# Designing a minibinder against TylF

The target was the macrocin-O-methyltransferase TylF from Thermomonosporaceae.

Target sequence: MAKTTRDRLTYLRRRALARWLYRRPLSQLSPERLYLWSQALIETADVPGAVVEIGCASGGTSAHCDQLLRNIGVRKRYVAIDTFNGFVPEQFDHDAERGTPEAVRHGFAASSHGLVRQILRQLGAPDVELIRADIVTMAPEALPPEISAVLVDVDLSQPVHAALRKVWPLMAPGGMVLVDDCDPHTKFRARDGFQRFCADFALPEEYAYGMGVLRRDPAQVSGTHAFA

Starting binder sequence: SDDISFEELEKQFKEALAKSPDALRELILDNVNNIEMSLQVVEKMLEDGYDGNLELHQIAQGVREFIAMEKRAADDSD

A model of the two together, with the target as the first chain:
């Protein structure tokens, strides 16, 4: 059994790589998108209303961002809404007919309300509120009546559009909405739902790091514009 | 393993992922000396519609961070 210098270097590289491959990241969002959502929460810290995450998967993003708010002294409800049962078949079928691969249909099927509750407790975020719902069929009255920031992370065009239609009237002035998976070449069709909402409401399409971005104009305190 | 083509590595990565995310992790570890190609393969798999898989995103980020770490170490050795 001979150990060469090259074999030792390969072994050390393998060990270092294993540390990264088996580390469980807190959030499913890529680093730049988690940064953008975190920045939105900081920028809206003084905007009244709850924080709402629609589509929360394992709850990791919720736990991370609840801790962020606590660390910066912001006291807001953090509400996470998910089916906790993967994609609704009809909503997936709709997008599959439009190009979404069948291979991704069951990507979230193992999620459950109980598992996410346990994850939130273990990560120190027991006060995050979980609502089991399909955002398409959810009664709007079940949403917080005033919302400061929203992450829409439901991948499919129909629930993205429904989420936006339901949260937009509840957004406080100065509030922000981010919509994940809005890259033009992604296999999920969230971008279609975002674009349809923007067209329906005559809002500009804005994007950052592959996320759709909506900003609710700040309250206008003077209220009038003098024409000379 | 040293001379594997992109197409053959991609086939192996897809077969491993179909078994389990840990099977893919082990295959990536076994190919540490081809780590840049491994990243290119994983990035292509994400582009091809595997991005709904939570573990594949985590694997990709782990490889990116490892490569970034090695580049910083090489730059700092001057």
């Amino acid at each position: 059994m001979a150990k060469t210098t090259r074999d030792r270097l390969t072994y050390l590289r393998r060990r270092a790589l294993a540390r990264w491959l088996y580390r469980r990241p807190l959030s499913q969002l890529s680093p730049e998108r988690l940064y953008l959502w975190s920045q939105a929460l900081i920028e809206t810290a003084d905007v009244p209303g709850a924080v709402v995450e629609i589509g929360c998967a394992s709850g990791g993003t919720s736990a991370h961002c609840d801790q962020l708010l606590r660390n910066i002294g912001v006291r807001k409800r953090y509400v996470a809404i998910d089916t906790f049962n993967g994609f609704v078949p009809e909503q997936f079928d709709h997008d599959a007919e439009r190009g979404t691969p069948e291979a991704v249909r069951h990507g979230f099927a193992a999620s459950s309300h109980g598992l996410v509750r346990q994850i939130l407790r273990q990560l120190g975020a027991p006060d995050v509120e979980l609502i089991r719902a399909d955002i398409v069929t959810m009664a709007p009255e079940a949403l917080p009546p005033e919302i400061s920031a929203v992450l829409v992370d439901v991948d499919l065009s129909q629930p993205v559009h429904a989420a936006l239609r339901k949260v937009w009237p509840l957004m406080a002035p100065g509030g922000m909405v981010l919509v994940d998976d809005c890259d033009p070449h992604t296999k999920f069709r969230a971008r279609d739902g975002f674009q349809r909402f923007c067209a329906d409401f005559a809002l500009p399409e804005e994007y950052a790091y592959g996320m759709g971005v909506l900003r609710r104009d700040p309250a206008q305190v003077s209220g009038t514009h003098a024409f000379a | 393993s040293d001379d594997i083509s992109f197409e053959e590595l991609e086939k192996q990565f897809k077969e491993a992922l179909a078994k389990s995310p840990d099977a893919l992790r082990e295959l990536i570890l076994d190919n540490v000396n081809n780590i840049e190609m491994s990243l290119q393969v994983v990035e292509k798999m994400l582009e091809d519609g595997y991005d709904g898989n939570l573990e594949l995103h985590q694997i990709a980020q782990g490889v990116r961070e490892f490569i970034a770490m090695e580049k910083r170490a090489a730059d700092d050795s001057d």

All structures and effects on binding described here were computational predictions, not measurements.

## The contacts around target Arg13 and Leu17

The first mutant carried Glu70Trp, and it ended up with weaker predicted binding than the starting design, the initial incumbent. Glu70, in the binder's fourth helix, had formed a salt bridge with target Arg13. Tryptophan could not supply that negative charge, and the mutant had no reliable bound arrangement.

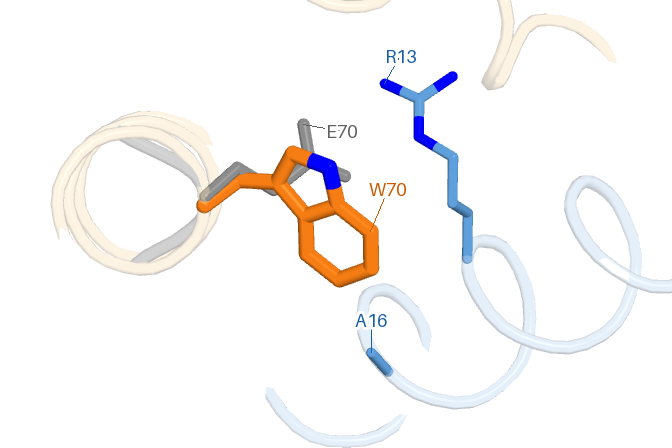
Glu70Trp overlaid on the earlier pose near target Arg13 and Ala16, with the old side chain gray, the new one orange and target residues blue. In every panel, a dashed line is a polar contact in that particular model; the text goes by what most predictions agree on, which may be fewer bonds.

Our calculations indicated that Ile35Leu, Ile59Ala and Glu70Gln together disfavored complex formation. Binder Ile35, in the third helix, had rested against target Leu17, while Ile59, in the fourth, had only grazed target Leu21. Glutamine kept roughly the shape of Glu70 without its charge. No pose could be trusted, and the blame could not be divided among the substitutions.

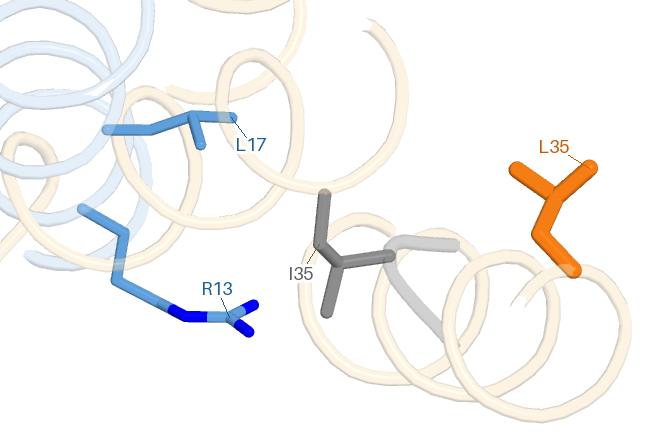
Ile35Leu overlaid on the earlier pose, beside target Arg13 and Leu17.

With Leu29Trp, predicted binding weakened. Leu29, in the binder's second helix, had nestled among target Arg14, Leu17, Ala18 and Leu21. The mutant could not be placed with confidence, perhaps because a large, rigid ring overfilled a site that suited leucine.

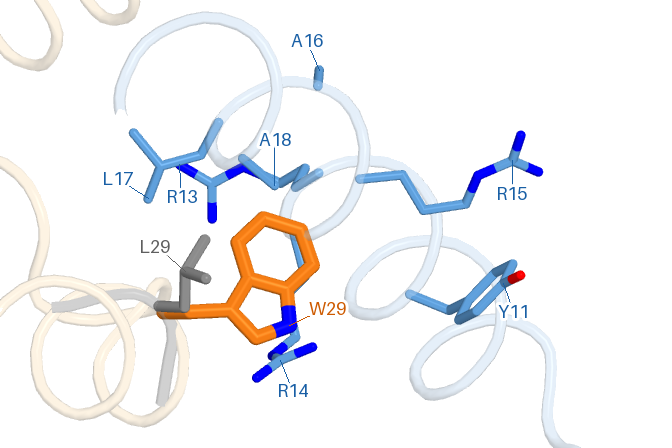
Leu29Trp overlaid on the earlier pose, near target Arg14, Leu17 and Ala18.

For Val32Phe, the computed outcome against the incumbent was a loss. Val32, in the loop after the binder's second helix, had touched target Arg13, Arg14 and Leu17. No dependable complex emerged with phenylalanine, which suggested too little room for an aromatic ring.

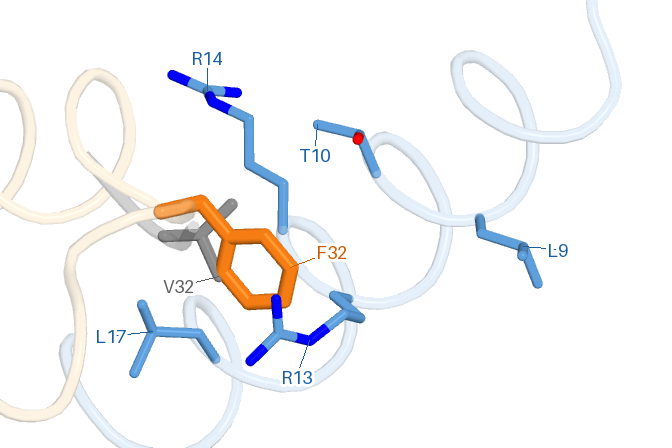
Val32Phe overlaid on the earlier pose, near target Arg13, Arg14 and Leu17.

As for Val32Ala, Tyr50Phe and Glu65Ile together, the binder ended up binding far better in the model, and this mutant became the incumbent. Ala32 traded valine's side-chain packing for a backbone hydrogen bond to target Arg13. Binder loop position 50 made no lasting contact before or after. In the fourth helix, Glu65 had lain against target Trp20, whereas Ile65 reached both Trp20 and Leu68, a plausible match of nonpolar surfaces.

The pose also shifted. Binder Glu43 gained a hydrogen bond to target Tyr35, binder Leu54 met target Pro31, and binder Glu55 formed a salt bridge with target Arg24. Meanwhile, binder Glu26, Asn33 and Phe66 lost their respective links to target Arg14, Arg13 and Trp20. No single substitution could be credited.

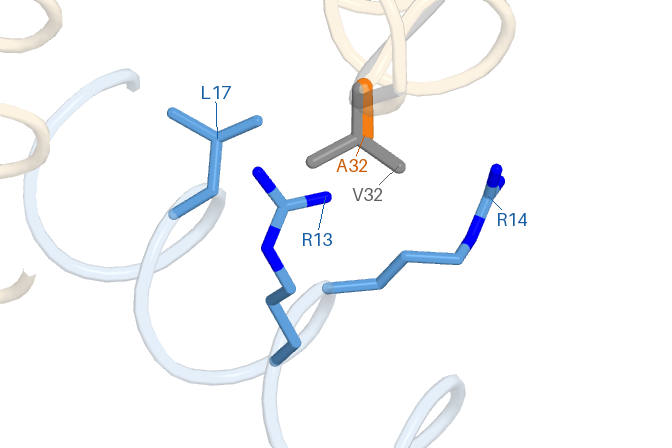
Val32Ala with the old binder overlaid on the new pose, beside target Arg13, Arg14 and Leu17.

## The surface from target Arg13 to Arg24

Our calculations indicated that Glu55Ile strongly disfavored complex formation. It removed the newly formed salt bridge between the binder's fourth helix and target Arg24, and the pose became uncertain. A nonpolar side chain was presumably a poor partner for that arginine.

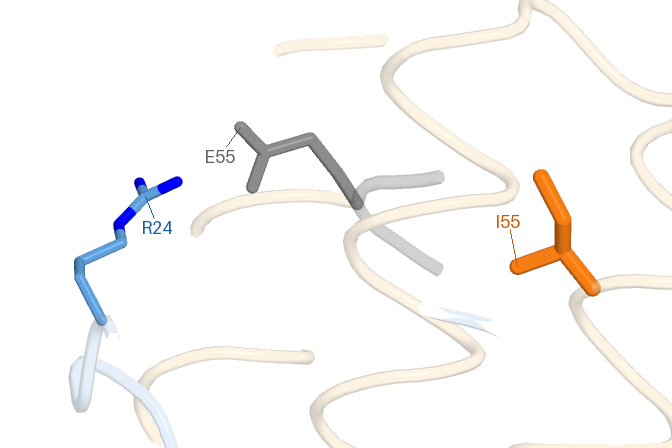
Glu55Ile overlaid on the earlier pose, beside target Arg24.

With Glu70Thr, predicted binding weakened sharply. In the incumbent, binder Glu70 both lay against target Arg13 and paired with its charge. Short, neutral threonine gave no convincing complex. Like tryptophan and glutamine before it, it lacked the carboxylate, the likely common cause.

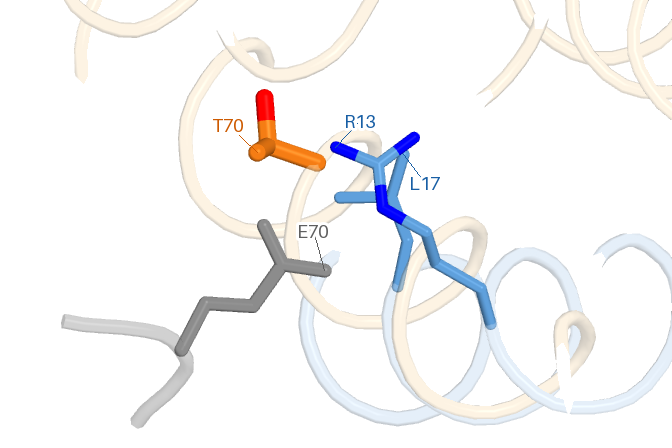
Glu70Thr overlaid on the earlier pose, near target Arg13 and Leu17.

The modelled result of Arg25Phe, relative to the incumbent, was a large loss. Arg25, in the binder's second helix, had lain across target Leu21 and Tyr22 and hydrogen-bonded to the Leu21 backbone. Phenylalanine touched target Ala18 instead, and binder Ala32 lost its hydrogen bond to target Arg13. Arginine's contacts apparently outweighed any repulsion from nearby target Arg24.

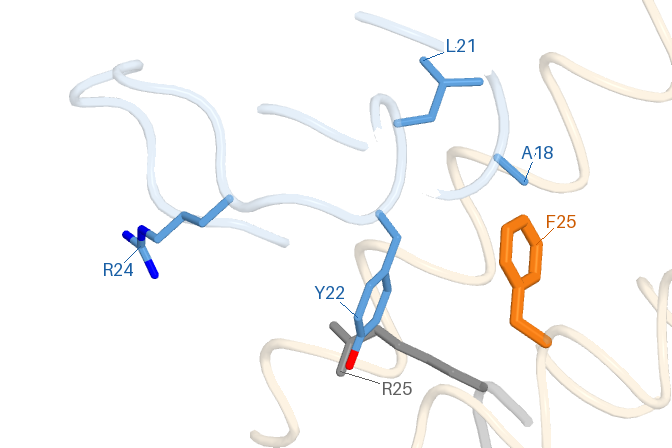
Arg25Phe with target Ala18, Leu21, Tyr22 and Arg24.

## The helix bearing target Tyr35

As for Ala60Met, the binder ended up with far weaker predicted binding. Ala60, in the binder's fourth helix, had sat against target Tyr35. Methionine left the placement unresolved, probably because its longer side chain crowded this close approach.

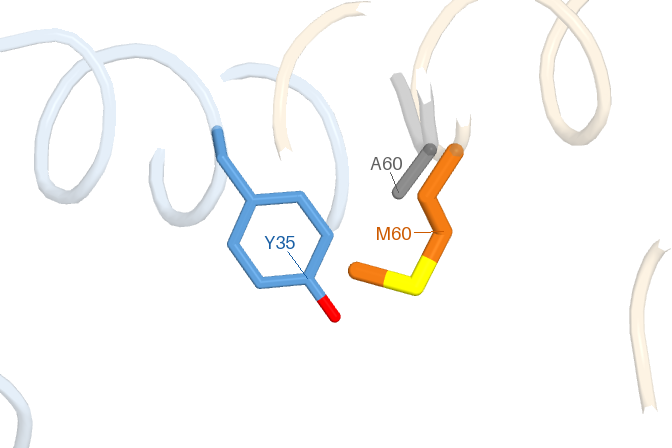
Ala60Met beside target Tyr35.

Our calculations indicated that Arg64Tyr favored complex formation, and this mutant became the incumbent. Binder Arg64, a helical turn beyond Ala60, had touched target Gln39 and Ile42 without forming a salt bridge. Tyrosine kept both neighbors and added target Tyr35, so its broad ring may have covered this surface better. Binder Gln61 also gained contact with target Leu34, while binder His57 lost contact with target Tyr35.

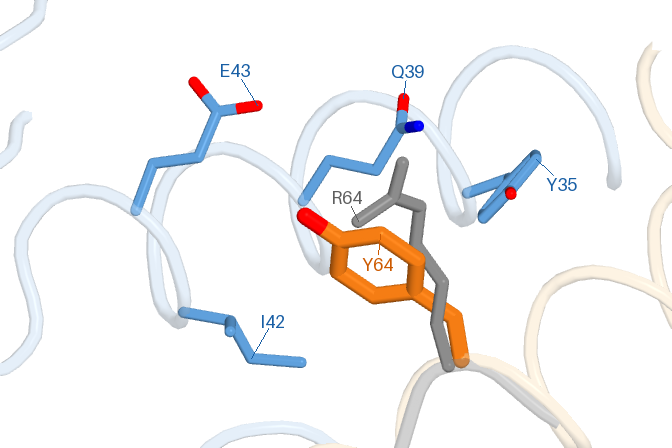
Arg64Tyr with target Tyr35, Gln39, Ile42 and Glu43.

With Asp22Asn, Ala32Leu and Tyr64Leu together, predicted binding held about steady, and the incumbent stayed. In the binder's second helix, Asn22 gave up aspartate's salt bridge to target Arg24 and merely brushed target Tyr22. Leu32 replaced the backbone hydrogen bond with packing against target Arg13, Arg14 and Leu17. Leu64 kept target Gln39 and Ile42 but lost Tyr35.

Elsewhere, binder Glu26 regained its salt bridge to target Arg14, and binder Gln58 left target Pro31 to hydrogen-bond with the backbone of Trp20 and Leu21. Binder Glu70 lost its packing against target Arg13. These gains and losses may have cancelled.

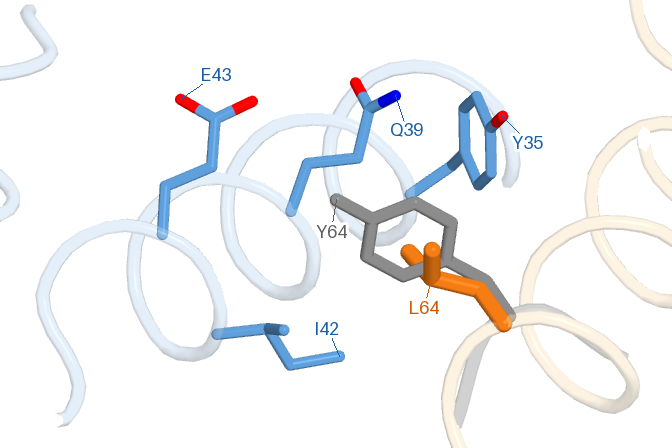
Tyr64Leu with target Tyr35, Gln39, Ile42 and Glu43.

## Target Trp20 and its neighbors

For Ile65Ser, the computed outcome against the incumbent was a large loss. Binder Ile65 had spanned target Trp20 and Leu68, and with serine no credible pose remained. A small polar side chain presumably left this nonpolar patch poorly covered.

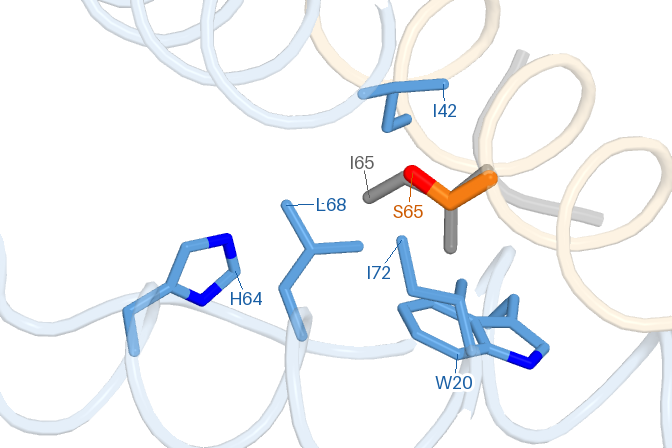
Ile65Ser near target Trp20, His64 and Leu68.

As for Glu55Ser, the binder ended up binding worse in the model. Binder Ser55 kept no consistent contact in place of the salt bridge to target Arg24. Since both polar serine and nonpolar isoleucine fell short, glutamate's charge and reach seemed to matter.

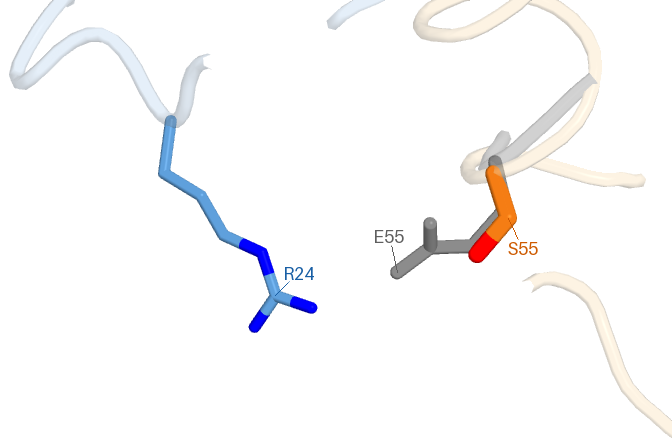
Glu55Ser beside target Arg24.

Our calculations indicated that Leu29Tyr, Ala32Gly and Arg72Pro together strongly disfavored complex formation. Binder Leu29 had made a backbone hydrogen bond to target Arg14 and lain against Leu17, Ala18 and Leu21, while binder Ala32 had bonded to target Arg13. Arg72, late in the binder's fourth helix, had formed a salt bridge with target Asp46, touched Ile72 and hydrogen-bonded to its backbone. The mutant had no reliable pose. Tyrosine's bulk, glycine's flexibility and proline's tendency to break helices were all possible causes.

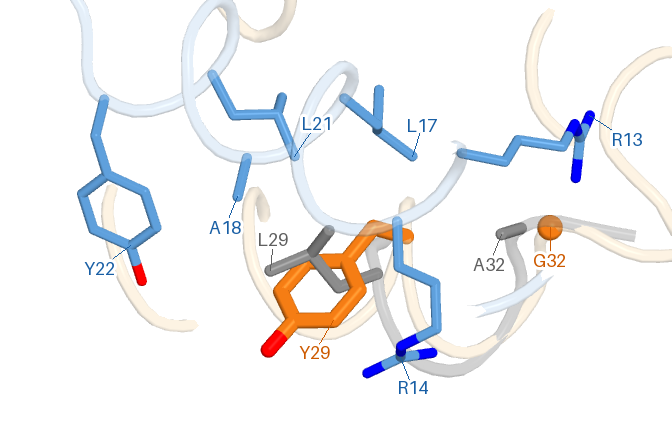
Leu29Tyr and Ala32Gly overlaid on the earlier pose, near target Arg13, Arg14, Leu17 and Leu21.

With Asp22Phe, predicted binding weakened greatly. Binder Phe22 exchanged the salt bridge to target Arg24 for contact with target Tyr22. The earlier Asn22 mutant had lost the same bridge at no net cost, albeit alongside other substitutions, so the ring itself may also have been unwelcome.

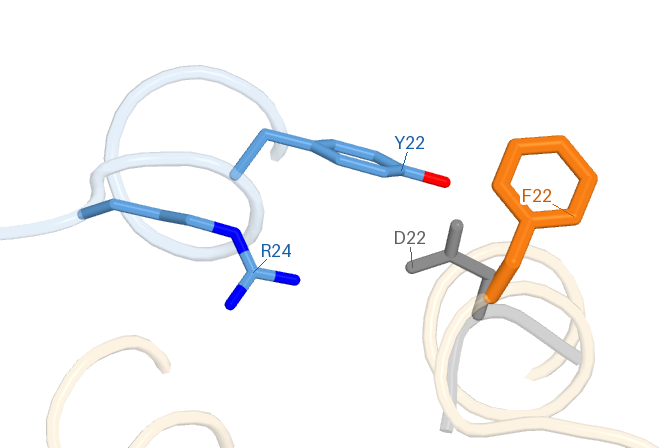
Asp22Phe with target Tyr22 and Arg24.

The predicted result of Arg25Leu, Asp30Glu and Leu39Tyr, relative to the incumbent, was a large loss. Binder Leu25 still touched target Leu21 and Tyr22 but lacked arginine's hydrogen bond. Glu30, also in the second helix, kept aspartate's charge yet lost its salt bridge to target Arg14, barely contacting it. In the third helix, Tyr39 hydrogen-bonded to target Tyr35, which leucine had only skimmed, but binder Tyr64 lost contact with that ring. The new bond seemingly could not offset the losses, though their separate costs remained unknown.

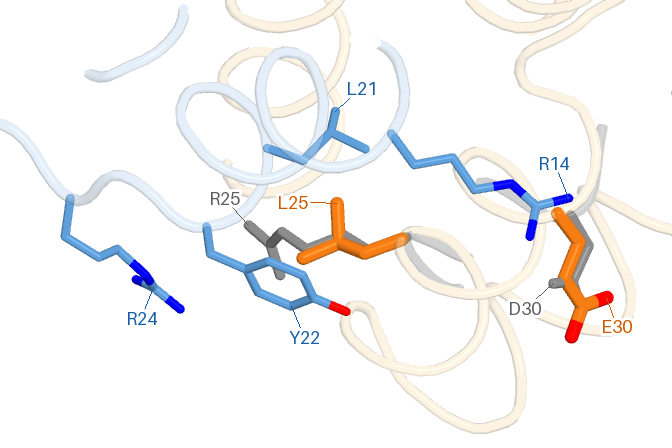
Arg25Leu and Asp30Glu with target Arg14, Leu21, Tyr22 and Arg24.

## The whole interface

The best design carried Val32Ala, Tyr50Phe, Arg64Tyr and Glu65Ile. It had a confidently modelled interface and was predicted to bind far better than the starting design.

Final binder sequence: SDDISFEELEKQFKEALAKSPDALRELILDNANNIEMSLQVVEKMLEDGFDGNLELHQIAQGVYIFIAMEKRAADDSD

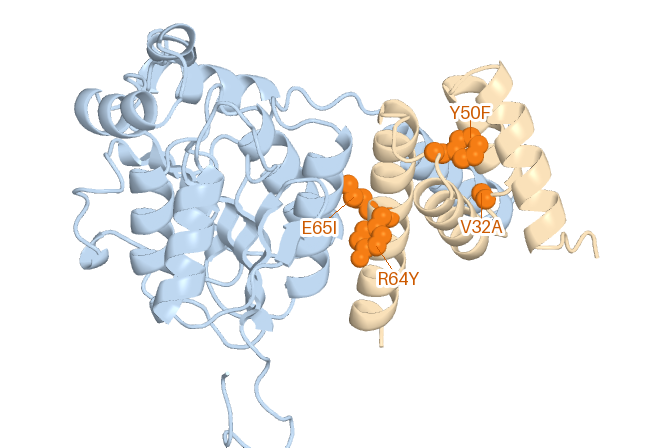
The final complex, with the target pale blue, the binder pale orange and side chains that differ from the start as orange spheres.

The predictions favored a binder with closely fitted nonpolar contacts: leucine at 29 against target Leu17, Ala18 and Leu21, isoleucine at 65 against target Trp20 and Leu68, and small alanine at 60 against target Tyr35. Tyrosine at 64 suited target Tyr35, Gln39 and Ile42. Alanine served at 32, although leucine was tolerated there in combination.

They also favored acidic partners for the target's arginines: Glu70 for Arg13, Glu55 for Arg24 and, less certainly, Asp22 for Arg24 and Asp30 for Arg14. Binder Arg25 appeared to supply both packing and a hydrogen bond at target Leu21, while the contribution of binder Arg72 at target Asp46 was never isolated.

The predictions argued against aromatic rings at binder positions 22, 25, 29 and 32, added bulk at 60, a small polar residue at 65, and loss of the negative charge at 55 or 70.